The target is a DUF2795 domain-containing protein from Cupriavidus.

Target sequence: MTTRTKQDHGTRSQAGEQGGKSGGGEDTGMPNPIELQRALKGVDYPASRDQLLDKAREAGADASITEALEGIPDREYEDPAQVSEAVAHKR

Starting minibinder sequence: SNDDDDNKKTIRVLASIAEQFKEEVEELKGSKDDEDFEEKKEDLKENITIYLDIFKRKMAAVAKDDDDEASDDNEEKLKKWEELLDILDSI

Computed backbone of the complex, before any changes:
């Protein structure tokens, strides 16, 4: 008699809450600001996108960093924080 | 007309960067037996110093606008930045 009710008893309602929520956050291809700044060490600001790319390549930056820099607007950047902001907002 | 917004955006980005530096400093404290510990430490100090200098300039720009609420909040952030350097000097 009671065996039918245990499956109705809330197995479905509990399972829907626990799964799937990854609150941990994942880097979806955006470079770490620390690694970005490390690659841009020694840049003379204000600097253009091309100057930033040249510096990052000279420093041997990962492809993720050079790809991010290629995606930012072609403008003058007054400091590394503006570069980090632009990288975060690309796309 | 956008210069106030740009300064406030940069300060917000800098706060996020400070939290990431804090995590890096905590990791470095736990890895003092690494052979590149001193190199990593000096690299972090240099990076934090660059961002601290930018933060101070943005604080000064915002303070000229007579915004008391932003000044109090930014002083707390400045203290956090300075604490990171203090920790690195002690390890």
């Amino acid at each position: 008699m009671t065996t039918r009710t245990k499956q109705d008893h809330g197995t479905r309602s509990q399972a829907g809450e626990q799964g799937g929520k990854s609150g941990g956050g994942e880097d979806t291809g955006m470079p770490n600001p620390i690694e970005l700044q490390r690659a841009l060490k020694g840049v003379d600001y204000p600097a253009s996108r091309d100057q930033l790319l040249d510096k990052a390549r000279e420093a041997g930056a990962d492809a993720s960093i050079t790809e991010a820099l290629e995606g930012i607007p072609d403008r003058e950047y007054e400091d590394p924080a503006q570069v980090s902001e632009a990288v975060a907002h690309k796309r | 007309s956008n210069d106030d917004d740009d300064n406030k955006k940069t300060i917000r980005v800098l706060a996020s960067i400070a939290e990431q530096f804090k995590e890096e400093v905590e990791e470095l404290k736990g890895s003092k037996d690494d052979e590149d510990f001193e190199e990593k430490k000096e690299d972090l100090k240099e990076n934090i110093t660059i961002y601290l200098d930018i933060f101070k300039r943005k604080m000064a720009a915002v303070a000229k606008d007579d915004d008391d609420e932003a000044s109090d909040d930014n002083e707390e952030k400045l203290k956090k930045w300075e604490e990171l350097l203090d920790i690195l000097d002690s390890i």

Nothing here is measured in an experiment: the structures and the effects on binding are all computational predictions.

What does F21Y, in the binder's first helix, do to the starting design? It is predicted to be harmless. Tyr21 rests against the target's Ile34 just as Phe21 does, and the added hydroxyl finds no steady partner. The starting design remains the incumbent.

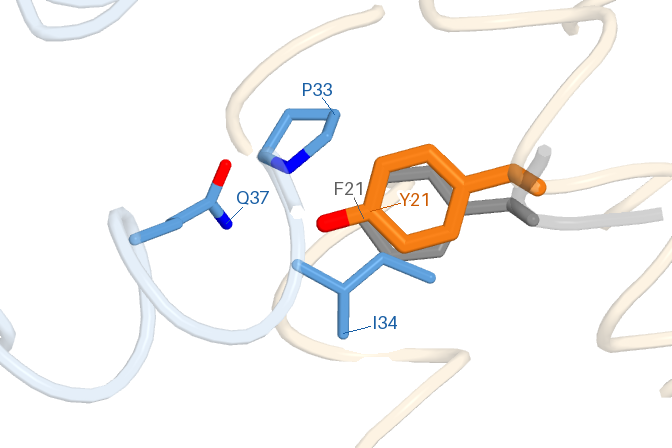
F21Y beside target Pro33, Ile34 and Gln37, with the old side chain in gray, the new one in orange and target residues in blue. Only one of the repeated predictions is pictured each time, with dashes for its possible hydrogen bonds; the discussion ignores those that don't recur across predictions.

How does a mutant with K9E in the first helix and Y51L in the second compare? Computed binding is about level, so neither mutation is kept. In the incumbent, Lys9 lies against target Glu85, and Tyr51 covers target Gln37, Pro80 and Ala81. The mutant cannot be placed reliably on the target, so its contacts are unknown and the tie says little about either position.

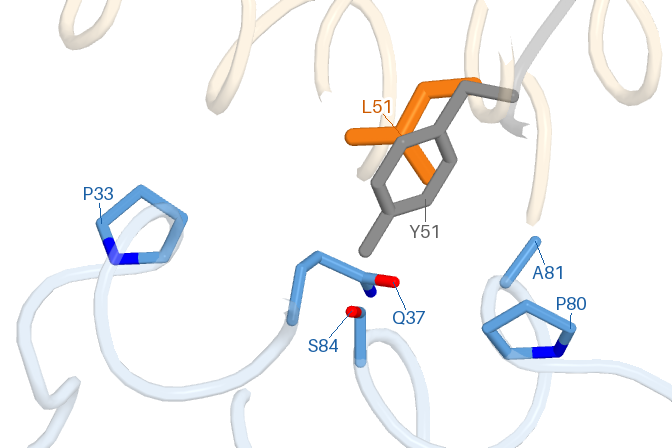
Y51L with target Gln37, Pro80 and Ala81.

What happens when T10I accompanies F21Y in the first helix? Computed binding goes up, and this mutant becomes the incumbent. Thr10 only grazes the target's Ala81, Gln82 and Glu85, whereas the larger, nonpolar Ile10 settles against them. Tyr21 stays on target Ile34 and now hydrogen-bonds to target Gln37. Since F21Y alone changes little, Ile10 probably drives the gain, perhaps with help from that bond.

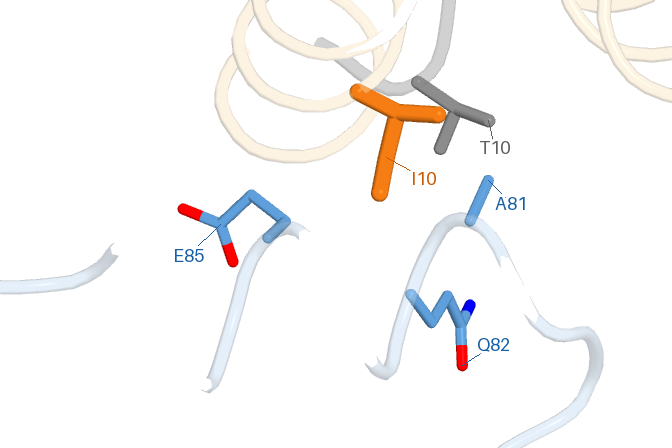
T10I with target Ala81, Gln82 and Glu85.

Does Q20H, in the first helix, make a difference? The prediction shows essentially none, and Gln20 stays. His20 keeps the contact with target Pro33 and extends to Ile34, but binder Tyr51 loses a hydrogen bond to target Ser84. The two changes may offset each other.

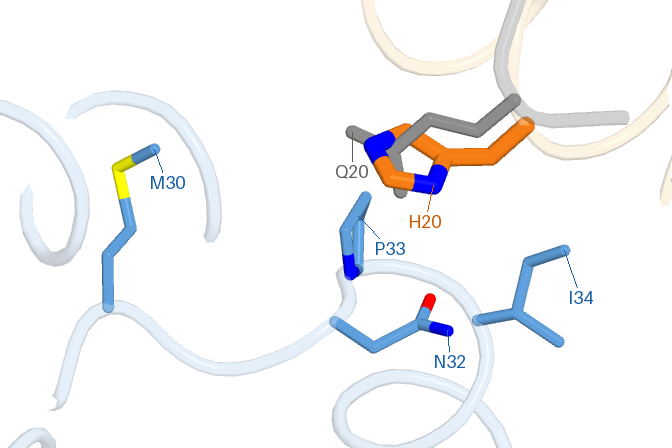
Q20H with target Pro33 and Ile34.

What about I17S, on the same helix? This mutant is a poorer predicted binder and is dropped. Ile17 lies against the ring of target Pro33, a nonpolar surface that a small, polar serine would probably cover poorly. That explanation is tentative, because the mutant's placement on the target is uncertain.

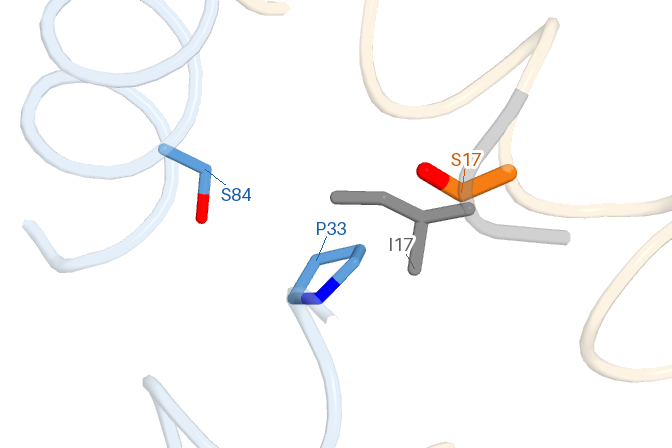
I17S laid onto the incumbent's pose, with target Pro33 and Ser84.

How do D6Y and K9R fare together, near the start of the first helix? The pair is predicted to be helpful, and both are carried forward. Asp6 has no lasting target contact, but Tyr6 hydrogen-bonds to the target's Arg75 and leans on Gln82 and Glu85. Where Lys9 simply touches Glu85, Arg9 forms a salt bridge with it. Either mutation could account for the gain.

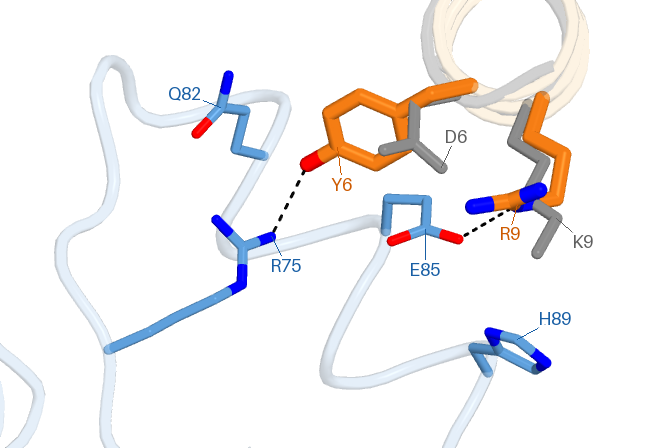
D6Y and K9R with target Arg75, Gln82, Glu85 and His89.

What follows from N47D in the second helix? It is computed to be favorable and joins the incumbent. Asp47 touches target Gln37, as Asn47 does. Binder Ile50 gains contact with target Pro80, while Tyr21 loses its hydrogen bond to target Gln37 and Tyr51 lets go of target Ala81 and Ser84. These contacts do not explain the gain, though a negative charge may suit the target's nearby Arg38 and Lys41.

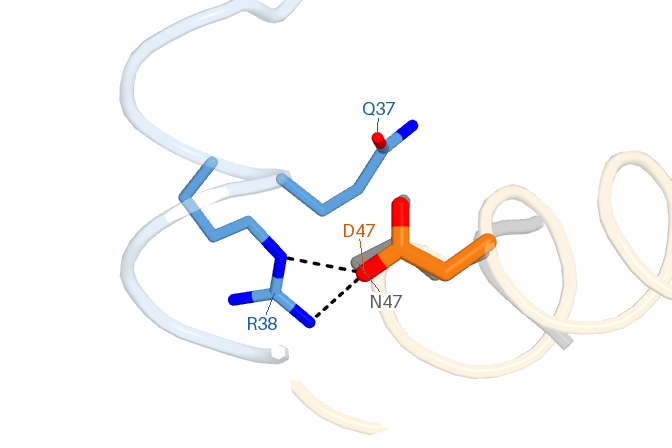
N47D with target Gln37 and Arg38.

Back in the first helix, what is the effect of I17V? It is harmless in the prediction, and the incumbent stands. Val17 still meets target Pro33, and binder Tyr51 regains target Ala81. Taken with the serine result, this suggests that a branched nonpolar side chain matters more here than its exact length.

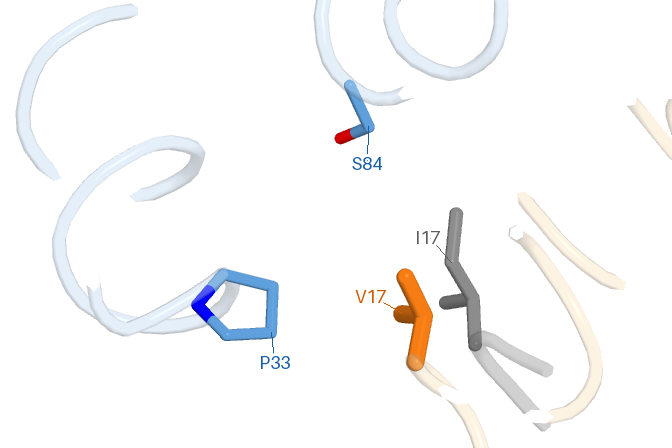
I17V with target Pro33 and Ser84.

Where do Y51F and K64A, both in the second helix, leave the design? Computed binding hardly moves, and neither is adopted. Phe51 covers target Gln37 and Pro80 as Tyr51 does, so the hydroxyl seems dispensable. Position 64 has no steady hold on the target as lysine or alanine, and binder Gln20 picks up target Ile34.

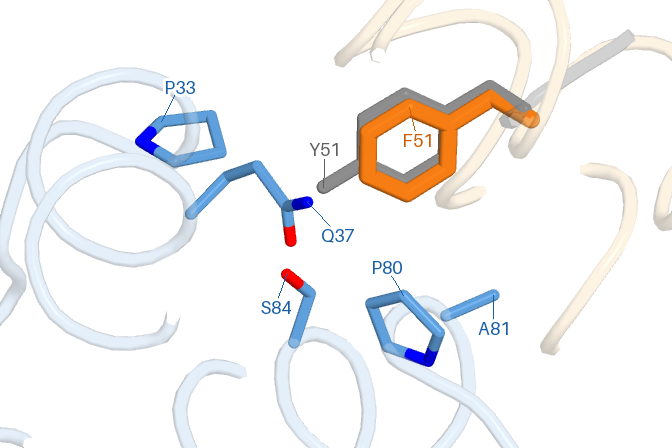
Y51F with target Gln37, Pro80 and Ala81.

What comes of pairing Y21M in the first helix with I50Y in the second? Computed binding goes down sharply, and the mutant is discarded. Met21 still touches target Ile34, and Tyr50 still touches target Pro80. However, binder Asp43 loses its salt bridge to target Lys41, Asp47 leaves target Gln37, and Ile54 leaves target Ala81. A bulky ring at 50 may displace the second helix, but the loss of the ring at 21 could also be responsible.

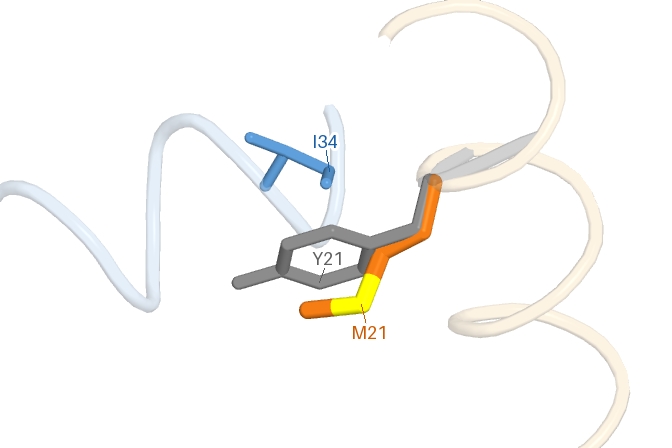
Y21M near target Ile34, with the old binder laid onto the new pose.

How does S16Y, in the first helix, turn out? It makes a better predicted binder, which takes over as the incumbent. Ser16 has no consistent contact, while Tyr16 reaches the target's Met30 and Pro33. The broad ring probably buries nonpolar surface that serine is too short to cover.

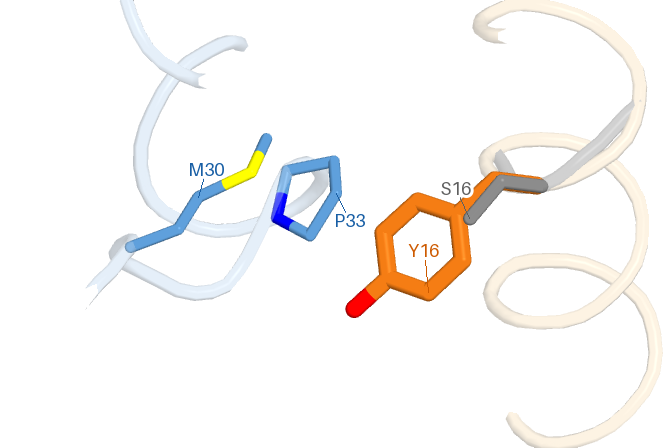
S16Y with target Met30 and Pro33.

What is the result of I50F in the second helix? It is predicted to be harmful, so Ile50 stays. Phe50 keeps the contact with target Pro80, but binder Ile54 shifts from target Ala81 to Pro80, and binder Lys58 forms a salt bridge with target Asp79. With tyrosine here also part of a poorer predicted binder, the likely lesson is that an aromatic ring fits this spot less well than isoleucine.

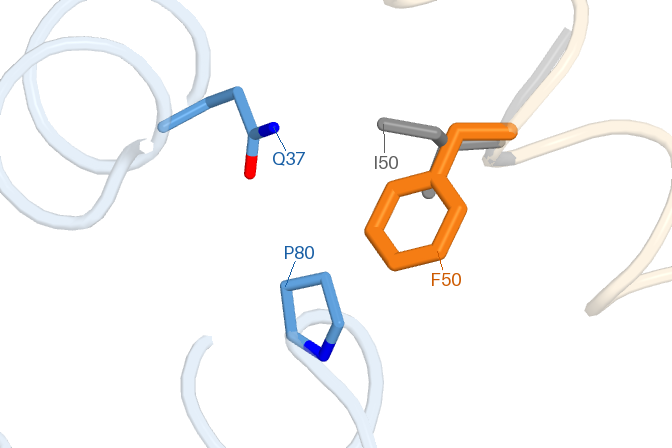
I50F near target Gln37 and Pro80, with the old binder laid onto the new pose.

What if Y21F restores the original residue in the first helix? The reversal is computed to be unfavorable, and Tyr21 is retained. Both rings rest on target Ile34. Binder Glu24 gains a salt bridge to target Arg38, but Asp43 loses its bridge to target Lys41, and Ile50 leaves target Pro80. The two rings tie in the starting design, so the hydroxyl's value seems to depend on the surrounding residues; the contacts give no clear reason.

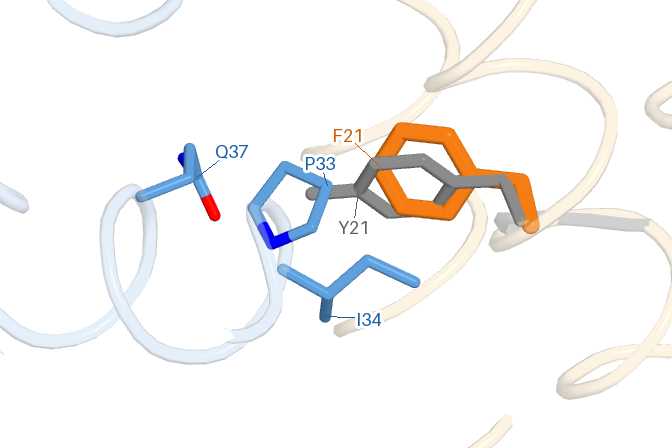
Y21F with target Pro33, Ile34 and Gln37.

How does K58Y, farther along the second helix, perform? Computed binding goes up, giving a new incumbent. Lys58 has no stable partner in the previous design, whereas Tyr58 lies against target Asp79 and hydrogen-bonds to it and to target Gln82. A rigid ring with a polar tip appears to suit this polar patch, even though binder Ile50 and Tyr51 lose target Pro80 and Ile54 trades target Ala81 for Pro80.

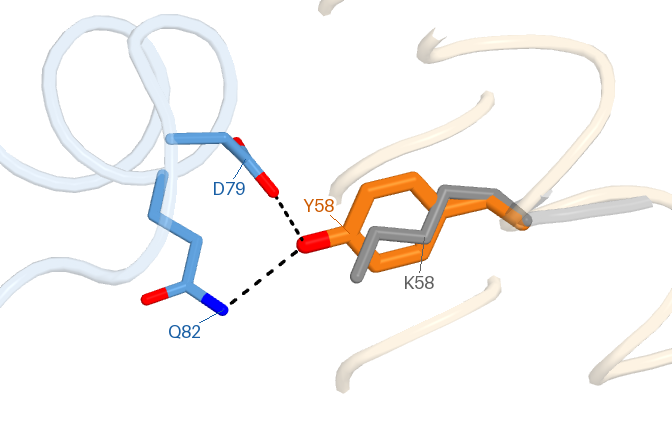
K58Y near target Asp79 and Gln82, with the old binder laid onto the new pose.

What does I10G do in the first helix? It is predicted to be very harmful and is rejected. Gly10 has no side chain to replace Ile10 against the target's Ala81, Gln82 and Glu85. Binder Tyr6 also slips off Glu85, and Tyr58 loses its hydrogen bond to Gln82 and its packing against target Asp79. Ile10 thus looks like an anchor for its neighbors, although glycine may also loosen the helix.

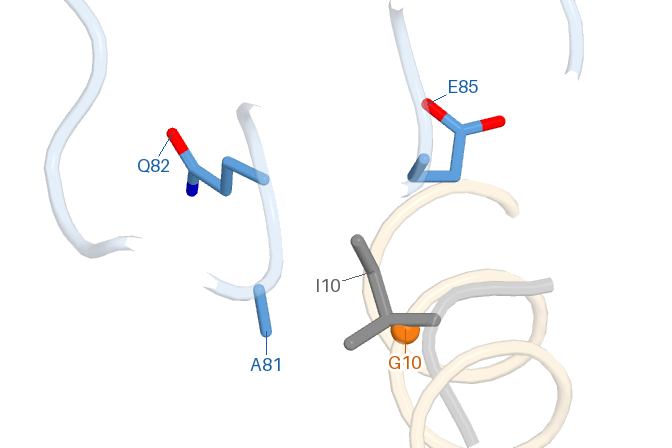
I10G with target Ala81, Gln82 and Glu85.

How does a mutant combining Y51F and I54V in the second helix with D72R in the third compare? It is a better predicted binder, and all three mutations are kept. Phe51 gives up tyrosine's hydrogen bond to target Gln37 but still touches that residue and reaches target Pro80. The shorter Val54 keeps target Asp79 and releases Pro80. Binder Asp47 now hydrogen-bonds to Gln37, and Ile50 returns to Pro80. Neither Asp72 nor Arg72 holds the target steadily. Repacking around Pro80 is a plausible cause, but no single mutation can be credited.

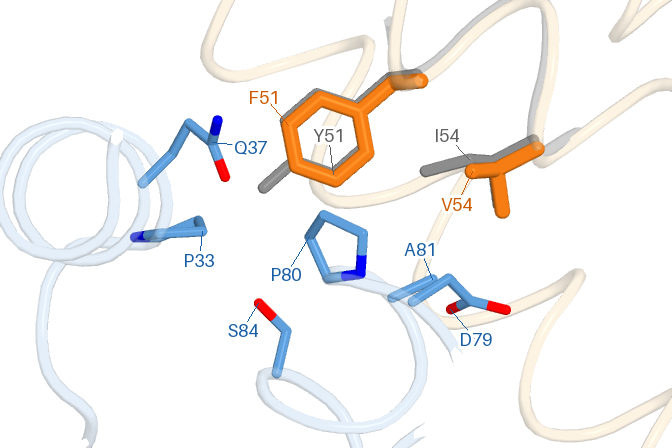
Y51F and I54V with target Gln37, Asp79, Pro80 and Ala81.

What happens with L14V in the first helix and F51N in the second? The mutant is a far poorer predicted binder, and the incumbent holds. Leu14 sits firmly on target Ala81, which Val14 only brushes. Asn51 hydrogen-bonds to target Gln37 but loses the ring's packing against Gln37 and Pro80. Binder Asp47 also leaves Gln37, and Tyr16 leaves target Met30. New hydrogen bonds apparently cannot make up for the lost nonpolar bulk, though the two mutations cannot be judged separately.

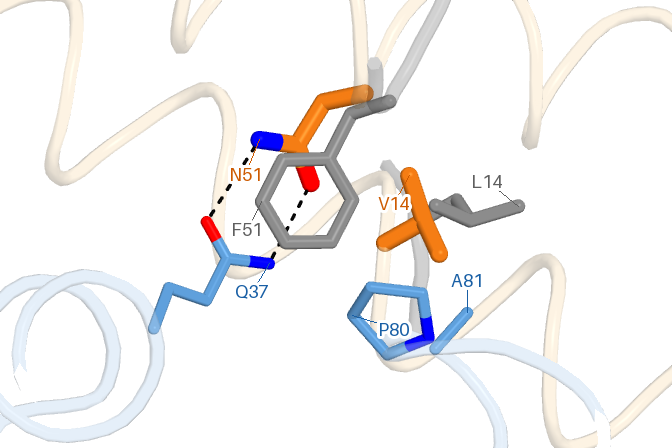
L14V and F51N with target Gln37, Pro80 and Ala81.

The best design overall carries D6Y, K9R, T10I, S16Y, F21Y, N47D, Y51F, I54V, K58Y and D72R. It is a far better predicted binder than the starting design, and its interface is modelled with confidence.

Final sequence: SNDDDYNKRIIRVLAYIAEQYKEEVEELKGSKDDEDFEEKKEDLKEDITIFLDVFKRYMAAVAKDDDDEASRDNEEKLKKWEELLDILDSI

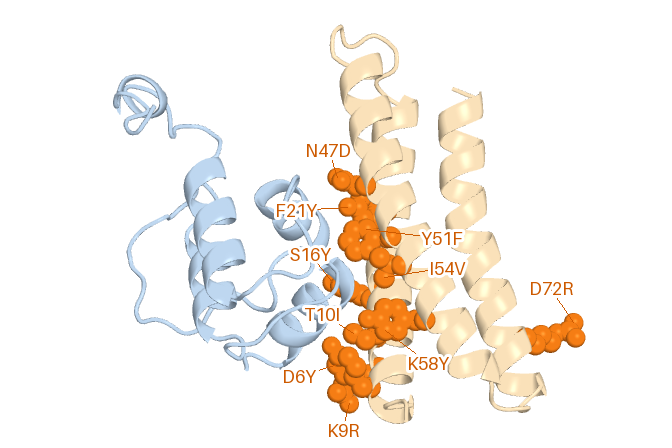
The whole final complex, with the target in pale blue, the binder in pale orange and side chains that differ from the start as orange spheres.

What, then, does this target want from a binder? The predictions favor two helices presenting a nonpolar center. On the first, Ile10 and Leu14 cover target Ala81, with Val13 alongside on target Ser84 and Glu85. Tyr16, isoleucine or valine at 17, and Tyr21 cover the target's Met30, Pro33 and Ile34. On the second, Ile50 and an aromatic ring at 51 meet target Pro80.

Around that center, the predictions favor complementary polar groups: binder Arg9 against target Glu85, Asp47 against target Gln37 and Lys41, and Arg57 against target Asp79. Tyrosines at 6 and 58 flank target Gln82. The things to avoid are glycine at 10, serine at 17, an aromatic ring at 50, replacing Tyr21 once the rest is in place, and shrinking positions 14 and 51 together.